Designing a nanobody against a Shewanella dehydratase

The target, a putative pterin-4-alpha-carbinolamine dehydratase from Shewanella sp.: MTALTQMKCEACQADAPKVTDAELAELIRMVPDWGVQVRDGIMQLERVYKFKNFKLAMAFTNKLADLAEEEFHHPGILTEWGKVTVTWWSHSIKGLHKNDFIMAAKTDQLLD

The starting binder, a 123-residue nanobody: ELQLVESGGGLVQAGGSLTVSCAASGFTSDIVAMGWSRQAPGKERELVAAIFLESYANYADTVKGRFTISRDNAKNTLYLQMNSLKPEDTAMYYCAASRRYSYRRPLGTYAYWGQGTQVTVSG

Folding the sequences together gives this model.
């Protein structure tokens, strides 16, 4: 019973602190299928979802887009035949915020 | 280009202690995890310790409680403190680094490797 999927994203102003290393280590346990990487100096969450074909990959992409608009927090999405790569990070702080972990958990729920 | 150079290996008696280190140079800013693997003659390579950033360490059961991994980001240096050494700890020890961390596979595949430093435990 993960608490993350029951949370709502908070406003994240440009001066909000990034998650600390300790917070990151705790939060990543709650979204264990996601990885952490740095791209262009910005730490990001990333997961690759596999699908049988492009139609299913696009259907997942559209569900994710609806979720992002509902929460007003937006991911990187790369949709290819048979897979969708999703990245979460907070543009205003150029790094990871708790919101990104909340959205990663809700993204996983779209598979249900 | 990222380079990893191990040092500090040597001969030590059973029950003794030794610290090996790994200096990272080149493009290090995107490294999120580092680790140590070892390979004894005739055996498969075993990843024995990994650290996420500077604070979240994982160990193989064979070294848990005896080995401590640490990382100093300011010096771009990884350490492995090995205590209560046993002859079966004899191996070539390799430093490894990754630009990606996964909770499910904290000792998973690492893309960058050093040349190794030999640790020999006599006893």
């Amino acid at each position: 019973m993960t608490a993350l999927t029951q949370m709502k994203c908070e406003a994240c102003q440009a001066d909000a602190p990034k998650v600390t290393d300790a917070e990151l280590a705790e939060l990543i346990r709650m979204v264990p299928d996601w990885g952490v990487q740095v791209r262009d100096g910005i730490m990001q969450l990333e997961r690759v979802y596999k699908f049988k074909n492009f139609k299913l990959a696009m259907a997942f992409t559209n569900k994710l887009a609806d979720l992002a608009e509902e929460e007003f927090h937006h991911p990187g999405i790369l949709t290819e035949w048979g897979k969708v790569t999703v990245t979460w990070w907070s543009h205003s702080i150029k790094g990871l915020h708790k919101n990104d972990f909340i959205m990663a958990a809700k993204t996983d729920q779209l598979l249900d | 280009e990222l380079q990893l150079v191990e040092s500090g290996g040597g001969l030590v008696q059973a029950g003794g202690s030794l610290t090996v280190s790994c200096a990272a140079s080149g493009f290090t800013s995107d490294i999120v995890a580092m680790g140590w693997s070892r390979q004894a003659p005739g055996k498969e390579r075993e990843l024995v310790a990994a650290i996420f950033l500077e604070s979240y360490a994982n160990y193989a059961d064979t070294v848990k409680g005896r080995f401590t991994i640490s990382r100093d980001n300011a010096k771009n240096t990884l350490y492995l403190q090995m205590n209560s050494l046993k002859p079966e700890d004899t191996a070539m020890y390799y430093c490894a680094a990754s630009r990606r961390y996964s909770y499910r596979r904290p000792l998973g595949t690492y893309a960058y490797w050093g040349q190794g430093t030999q640790v020999t435990v006599s006893g």

The site on the target spans a helix from Asp21 to Arg29, a loop from Pro32 to Trp34, and a strand from Gly35 to Val38, with Met43 nearby. Both chains are numbered sequentially, without an antibody scheme. Every structure and binding outcome here is a computed prediction, not a measurement. Each mutant is made from the best design so far, the parent, and compared with it.

1. What happens to binding with tyrosine in place of Phe52, glutamine in place of Ser55, leucine in place of Tyr101 and serine in place of Tyr103? Predicted strength decreases, so the parent stays. Position 52 stops resting on target Leu24 and Val36, and position 103 shifts off target Pro32. Lost aromatic packing may outweigh new backbone hydrogen bonds to target Asp21, but no single mutation can be blamed.

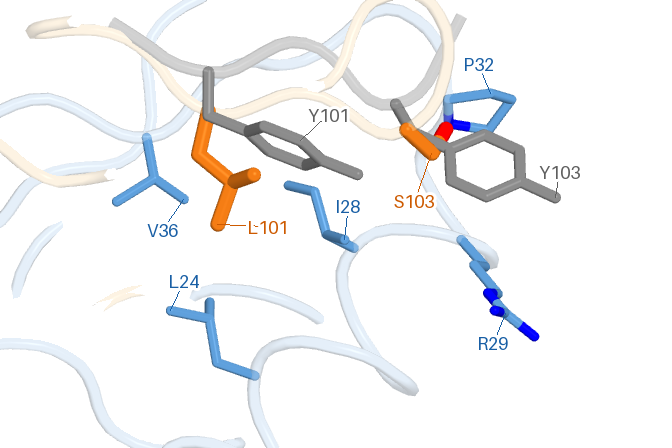
Leucine in place of Tyr101 and serine in place of Tyr103, old side chains gray and new ones orange, with target Leu24, Ile28, Arg29, Pro32 and Val36 in blue. Here and below, any dashes link polar atoms that lie close in one sampled model; a bond that most other predictions lack is treated as absent in the text.

2. Would you expect glutamate in place of Tyr103 and isoleucine in place of Arg104 to strengthen, weaken or preserve binding? They roughly preserve it, by this prediction, and neither is kept. The salt bridge to target Asp33 disappears, while Glu103 lies against target Ile28, Arg29 and Pro32. A new hydrogen bond from binder Tyr56 to that arginine may compensate.

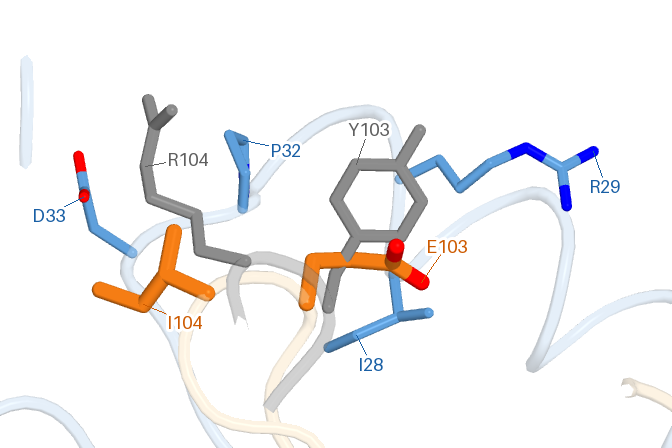
Glutamate in place of Tyr103 and isoleucine in place of Arg104, with target Ile28, Arg29, Pro32 and Asp33.

3. Do tryptophan in place of Asp30 and histidine in place of Glu54 strengthen or weaken the complex? Neither, as modelled, and the parent stands. His54 turns a like-charge encounter with target Asp21 into a hydrogen bond. Perhaps offsetting this, Trp30 only grazes target Val38, and binder Arg100 loses its bonds to target Gln37 and Glu46.

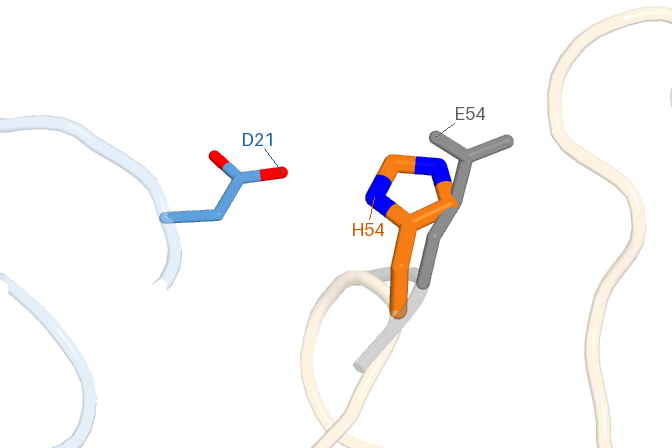
Histidine in place of Glu54, with target Asp21.

4. How should a mutant with tyrosine in place of Asp30 and glutamine in place of Tyr103 rank against the parent? About level in predicted binding, so it is set aside. Gln103 hydrogen-bonds to the target backbone at Ile28, Val31 and Trp34, but Tyr30 only brushes target Val38, and binder Tyr101 leaves target Ile28. Gains and losses seem to cancel.

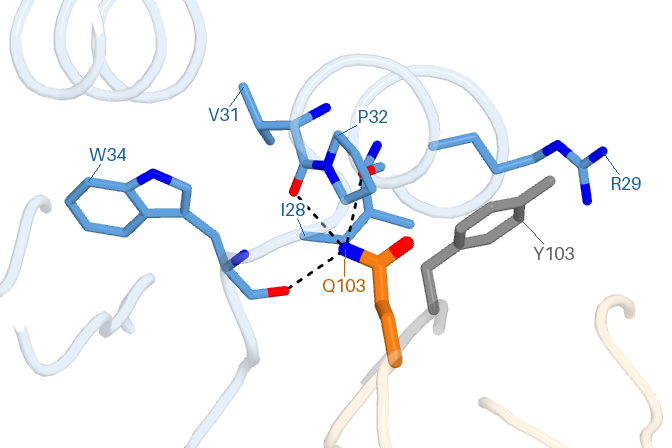
Glutamine in place of Tyr103, with target Ile28, Arg29, Val31, Pro32 and Trp34.

5. Is binding better with isoleucine in place of Asp30, tryptophan in place of Val32, lysine in place of Ser55 and aspartate in place of Tyr103? No, it is predicted to be far worse, and all are dropped. The mutant cannot be placed reliably on the target, so its contacts explain nothing. Binder Val32 sits close to target Val36, Val38 and Met43, and tryptophan may simply be too large there.

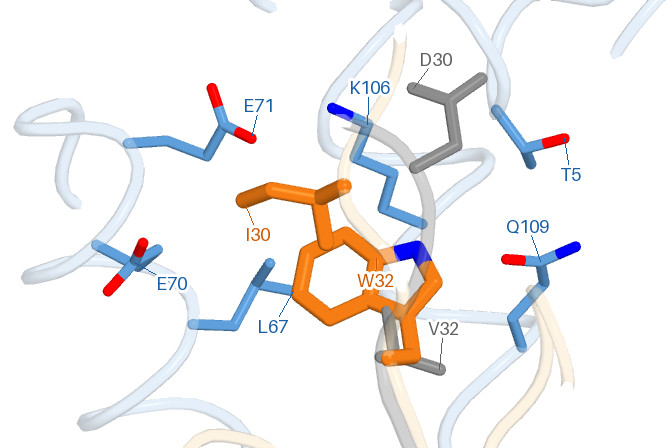
Tryptophan in place of Val32 and isoleucine in place of Asp30, with the parent overlaid on the mutant's pose and target Thr5, Leu67, Glu70, Glu71, Lys106 and Gln109 drawn.

6. Is the mutant with isoleucine in place of Val32 the better binder? Yes, predicted better, and it becomes the parent. Where valine hardly reaches the target, isoleucine settles against target Val36, and binder Arg99 gains a backbone-to-backbone hydrogen bond with target Val38. The extra carbon plausibly fills a small hydrophobic gap and steadies CDR3 along the strand.

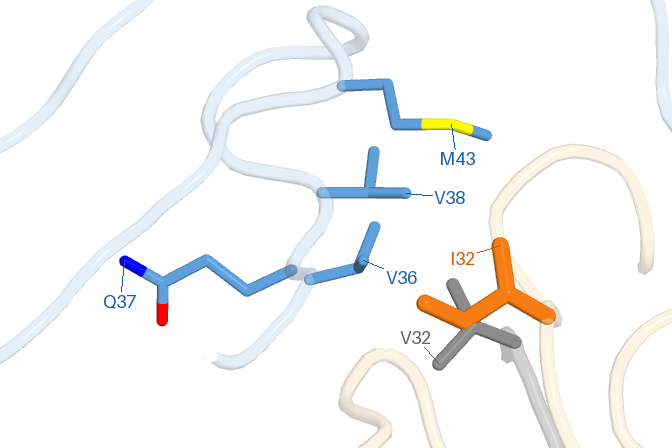
Isoleucine in place of Val32, with target Val36, Gln37, Val38 and Met43.

7. What does lysine in place of Leu53 do to binding strength? The computed strength decreases, so leucine stays. Lysine keeps the contact with target Asp21 and adds a salt bridge, but binder Arg99 loses its backbone bond to target Val38. Salt bridges open to water often yield little, and this one may not repay the disturbance along the strand.

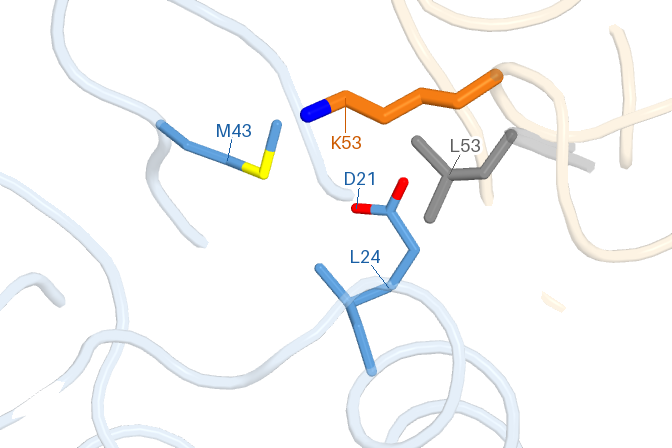
Lysine in place of Leu53, with target Asp21, Leu24 and Met43.

8. What is your estimate for tyrosine in place of Arg100 and proline in place of Tyr103: stronger, weaker or unchanged? Stronger, by this prediction, and both are carried forward. Arg100 bonds to target Gln37 and Glu46 but sits near the like charge of target Arg39, whereas Tyr100 lies along target Gly35, Val36 and Gln37. Pro103 nestles against target Ile28 and Pro32. Ring packing, relief of repulsion and a stiffer loop could each contribute.

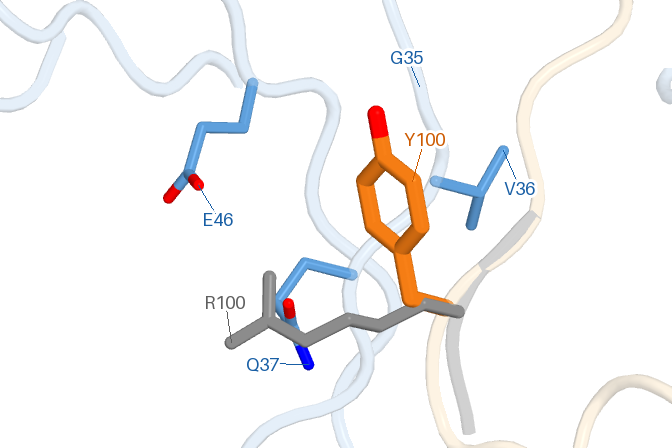
Tyrosine in place of Arg100, with target Gly35, Val36, Gln37 and Glu46.

9. Do asparagine in place of Arg104 and serine in place of Tyr110 tighten or loosen the complex? Neither, in the prediction, so the parent is unchanged. Asn104 trades the salt bridge with target Asp33 for hydrogen bonds to that residue and the backbone of target Pro32, apparently an even exchange. Position 110 has no lasting target contact either way.

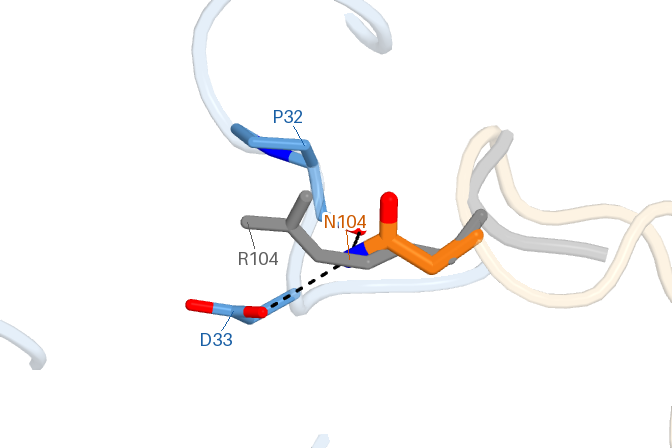
Asparagine in place of Arg104, with target Pro32 and Asp33.

10. Where does a mutant rank with threonine in place of Ala57, asparagine in place of Arg104, glycine in place of Pro106 and serine in place of Tyr110? Above the parent in predicted binding, and it takes over. Thr57 gains a backbone hydrogen bond to target Arg29, while binder Ser102 and Asn104 bond to the backbone of target Pro32. Comparison with the previous mutant points to Thr57, Gly106 or both. Gly106 has no stable target contact, but might let CDR3 settle differently.

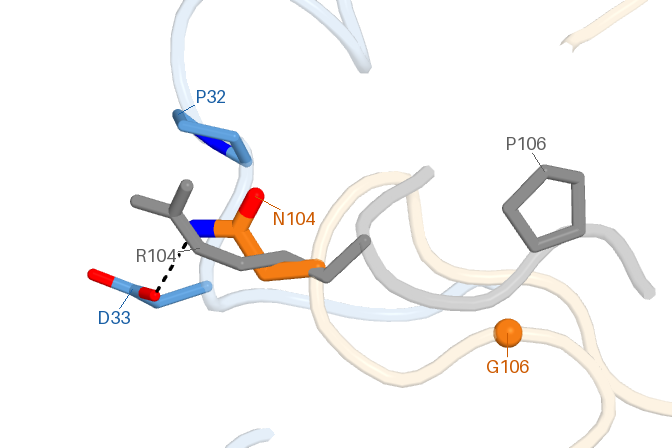
Asparagine in place of Arg104 and glycine in place of Pro106, with target Pro32 and Asp33.

11. Does binding improve with valine in place of Ile32, asparagine in place of Arg99, arginine in place of Ser102 and lysine in place of Asn104? No, it is computed to be far worse, and the parent stays. Position 32 loses target Val36, position 99 loses its backbone bond with target Val38, and positions 102 and 104 give up their bonds to the target loop's backbone. Lys104's salt bridge with target Asp33 appears a poor substitute.

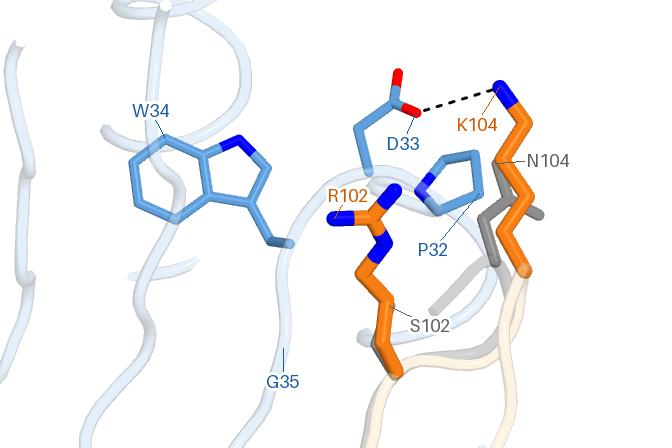
Arginine in place of Ser102 and lysine in place of Asn104, with target Pro32, Asp33, Trp34 and Gly35.

12. Do we get a better binder with phenylalanine in place of Tyr56, phenylalanine in place of Arg99, histidine in place of Tyr100 and arginine in place of Asn104? No, predicted much worse, and none is kept. Phe56 still covers the target helix but, lacking the hydroxyl, loses the hydrogen bond to target Ala22. Phe99 loses the backbone bond to target Val38, while His100 keeps tyrosine's partners. The missing bonds are plausible causes, though neither is isolated.

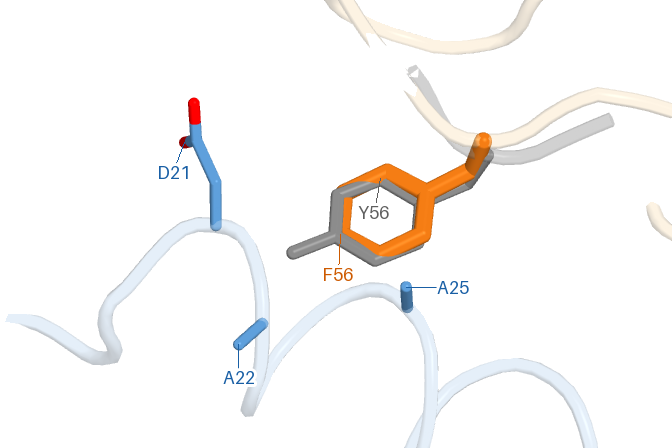
Phenylalanine in place of Tyr56, with target Asp21, Ala22 and Ala25.

13. How does binding respond to proline in place of Thr57 and arginine in place of Ser102? Predicted strength falls steeply, and both are discarded. Pro57 retains the backbone bond to target Arg29. Arg102 gains a salt bridge with target Asp33 but loses serine's bond to target Trp34, and binder Pro103 and Asn104 come away from target Pro32. The long side chain may pry the loops apart, although proline could share the blame.

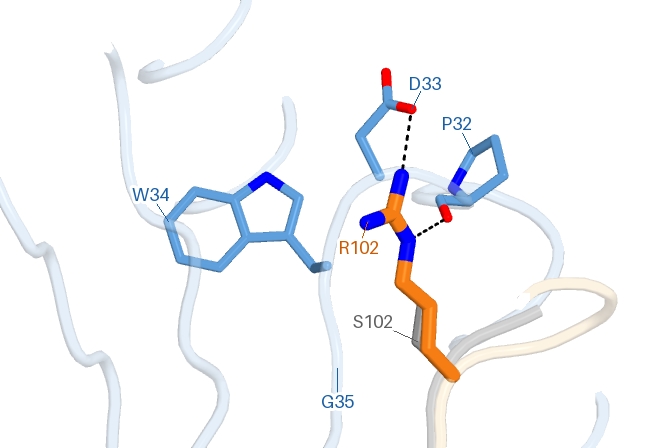
Arginine in place of Ser102, with target Pro32, Asp33, Trp34 and Gly35.

14. Would leucine in place of Phe52 strengthen, weaken or preserve binding? It about preserves it, by the computed estimate, and phenylalanine stays. Leucine holds target Leu24 but not Ala25 or Val36, while binder Leu53 picks up target Met43. A smaller hydrophobic side chain seems adequate here.

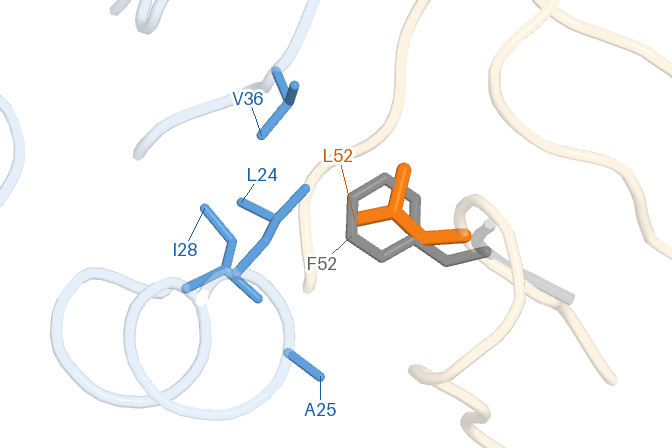
Leucine in place of Phe52, with target Leu24, Ala25, Ile28 and Val36.

15. Does arginine in place of Asn104, alone, strengthen or weaken the complex? Neither, as predicted, so asparagine remains. Arginine keeps the backbone bond with target Pro32 and meets target Asp33 through a salt bridge. This suggests that the large loss in mutant 12 comes from its other mutations.

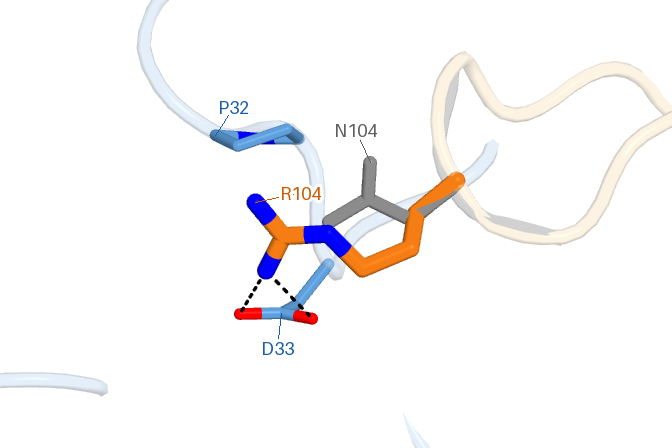
Arginine in place of Asn104, with target Pro32 and Asp33.

16. How does a mutant with glutamine in place of Arg99 and aspartate in place of Tyr101 rank? Far below the parent in predicted binding, so it is dropped. Asp101 keeps the backbone bond with target Val36, but Gln99 loses the one with target Val38, and binder Ile32 also slips off Val38. Weaker strand pairing, a charge near hydrophobic surface, or both may be responsible.

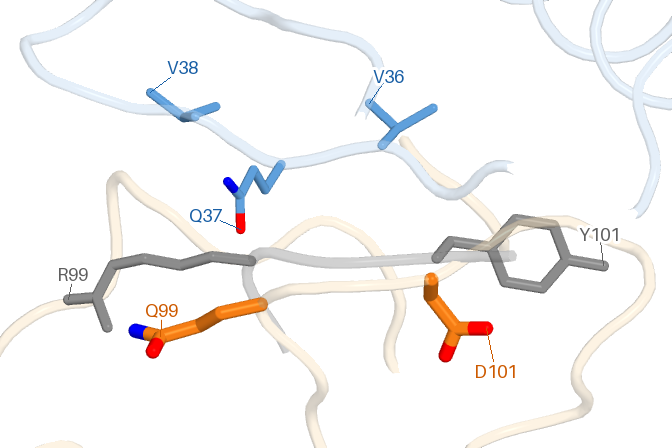
Glutamine in place of Arg99 and aspartate in place of Tyr101, with target Val36, Gln37 and Val38.

The best design overall is mutant 10, predicted to bind far better than the start, with a confidently modelled interface. It carries Ile32, Thr57, Tyr100, Pro103, Asn104, Gly106 and Ser110.

Its sequence: ELQLVESGGGLVQAGGSLTVSCAASGFTSDIIAMGWSRQAPGKERELVAAIFLESYTNYADTVKGRFTISRDNAKNTLYLQMNSLKPEDTAMYYCAASRYYSPNRGLGTSAYWGQGTQVTVSG

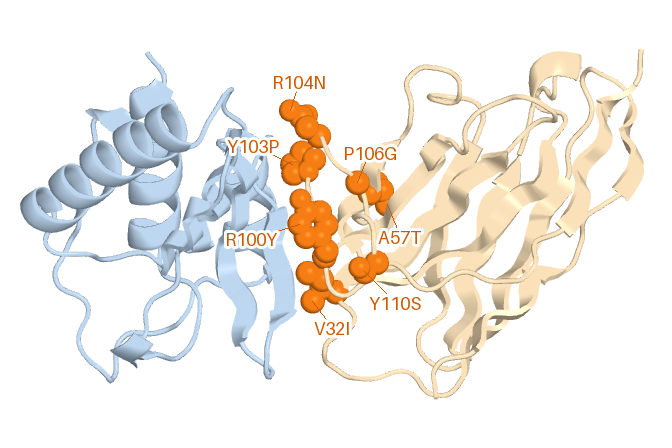
The whole final complex, target pale blue and binder pale orange, with side chains that differ from the start as orange spheres.

So what does this target want? Along its strand, the predictions favor backbone pairing, binder Arg99 with target Val38 and binder Tyr101 with target Val36, supported by isoleucine at binder position 32. They also favor binder Tyr100 against that strand and Pro103 against target Ile28 and Pro32, though these are tested only together. At the target loop, they favor a small hydrogen-bonding serine at binder position 102 and accept asparagine or arginine at 104. Over the helix, they favor a binder with phenylalanine or leucine at 52, leucine at 53, tyrosine at 56 and a backbone bond from 57.

They discourage lysine at binder position 53. Replacing Arg99, or putting arginine at 102 or tryptophan at 32, accompanies a large predicted loss wherever it is tried, though always alongside other mutations. No mutant that adds a salt bridge improves on its parent: close packing and backbone hydrogen bonds appear to count for more here.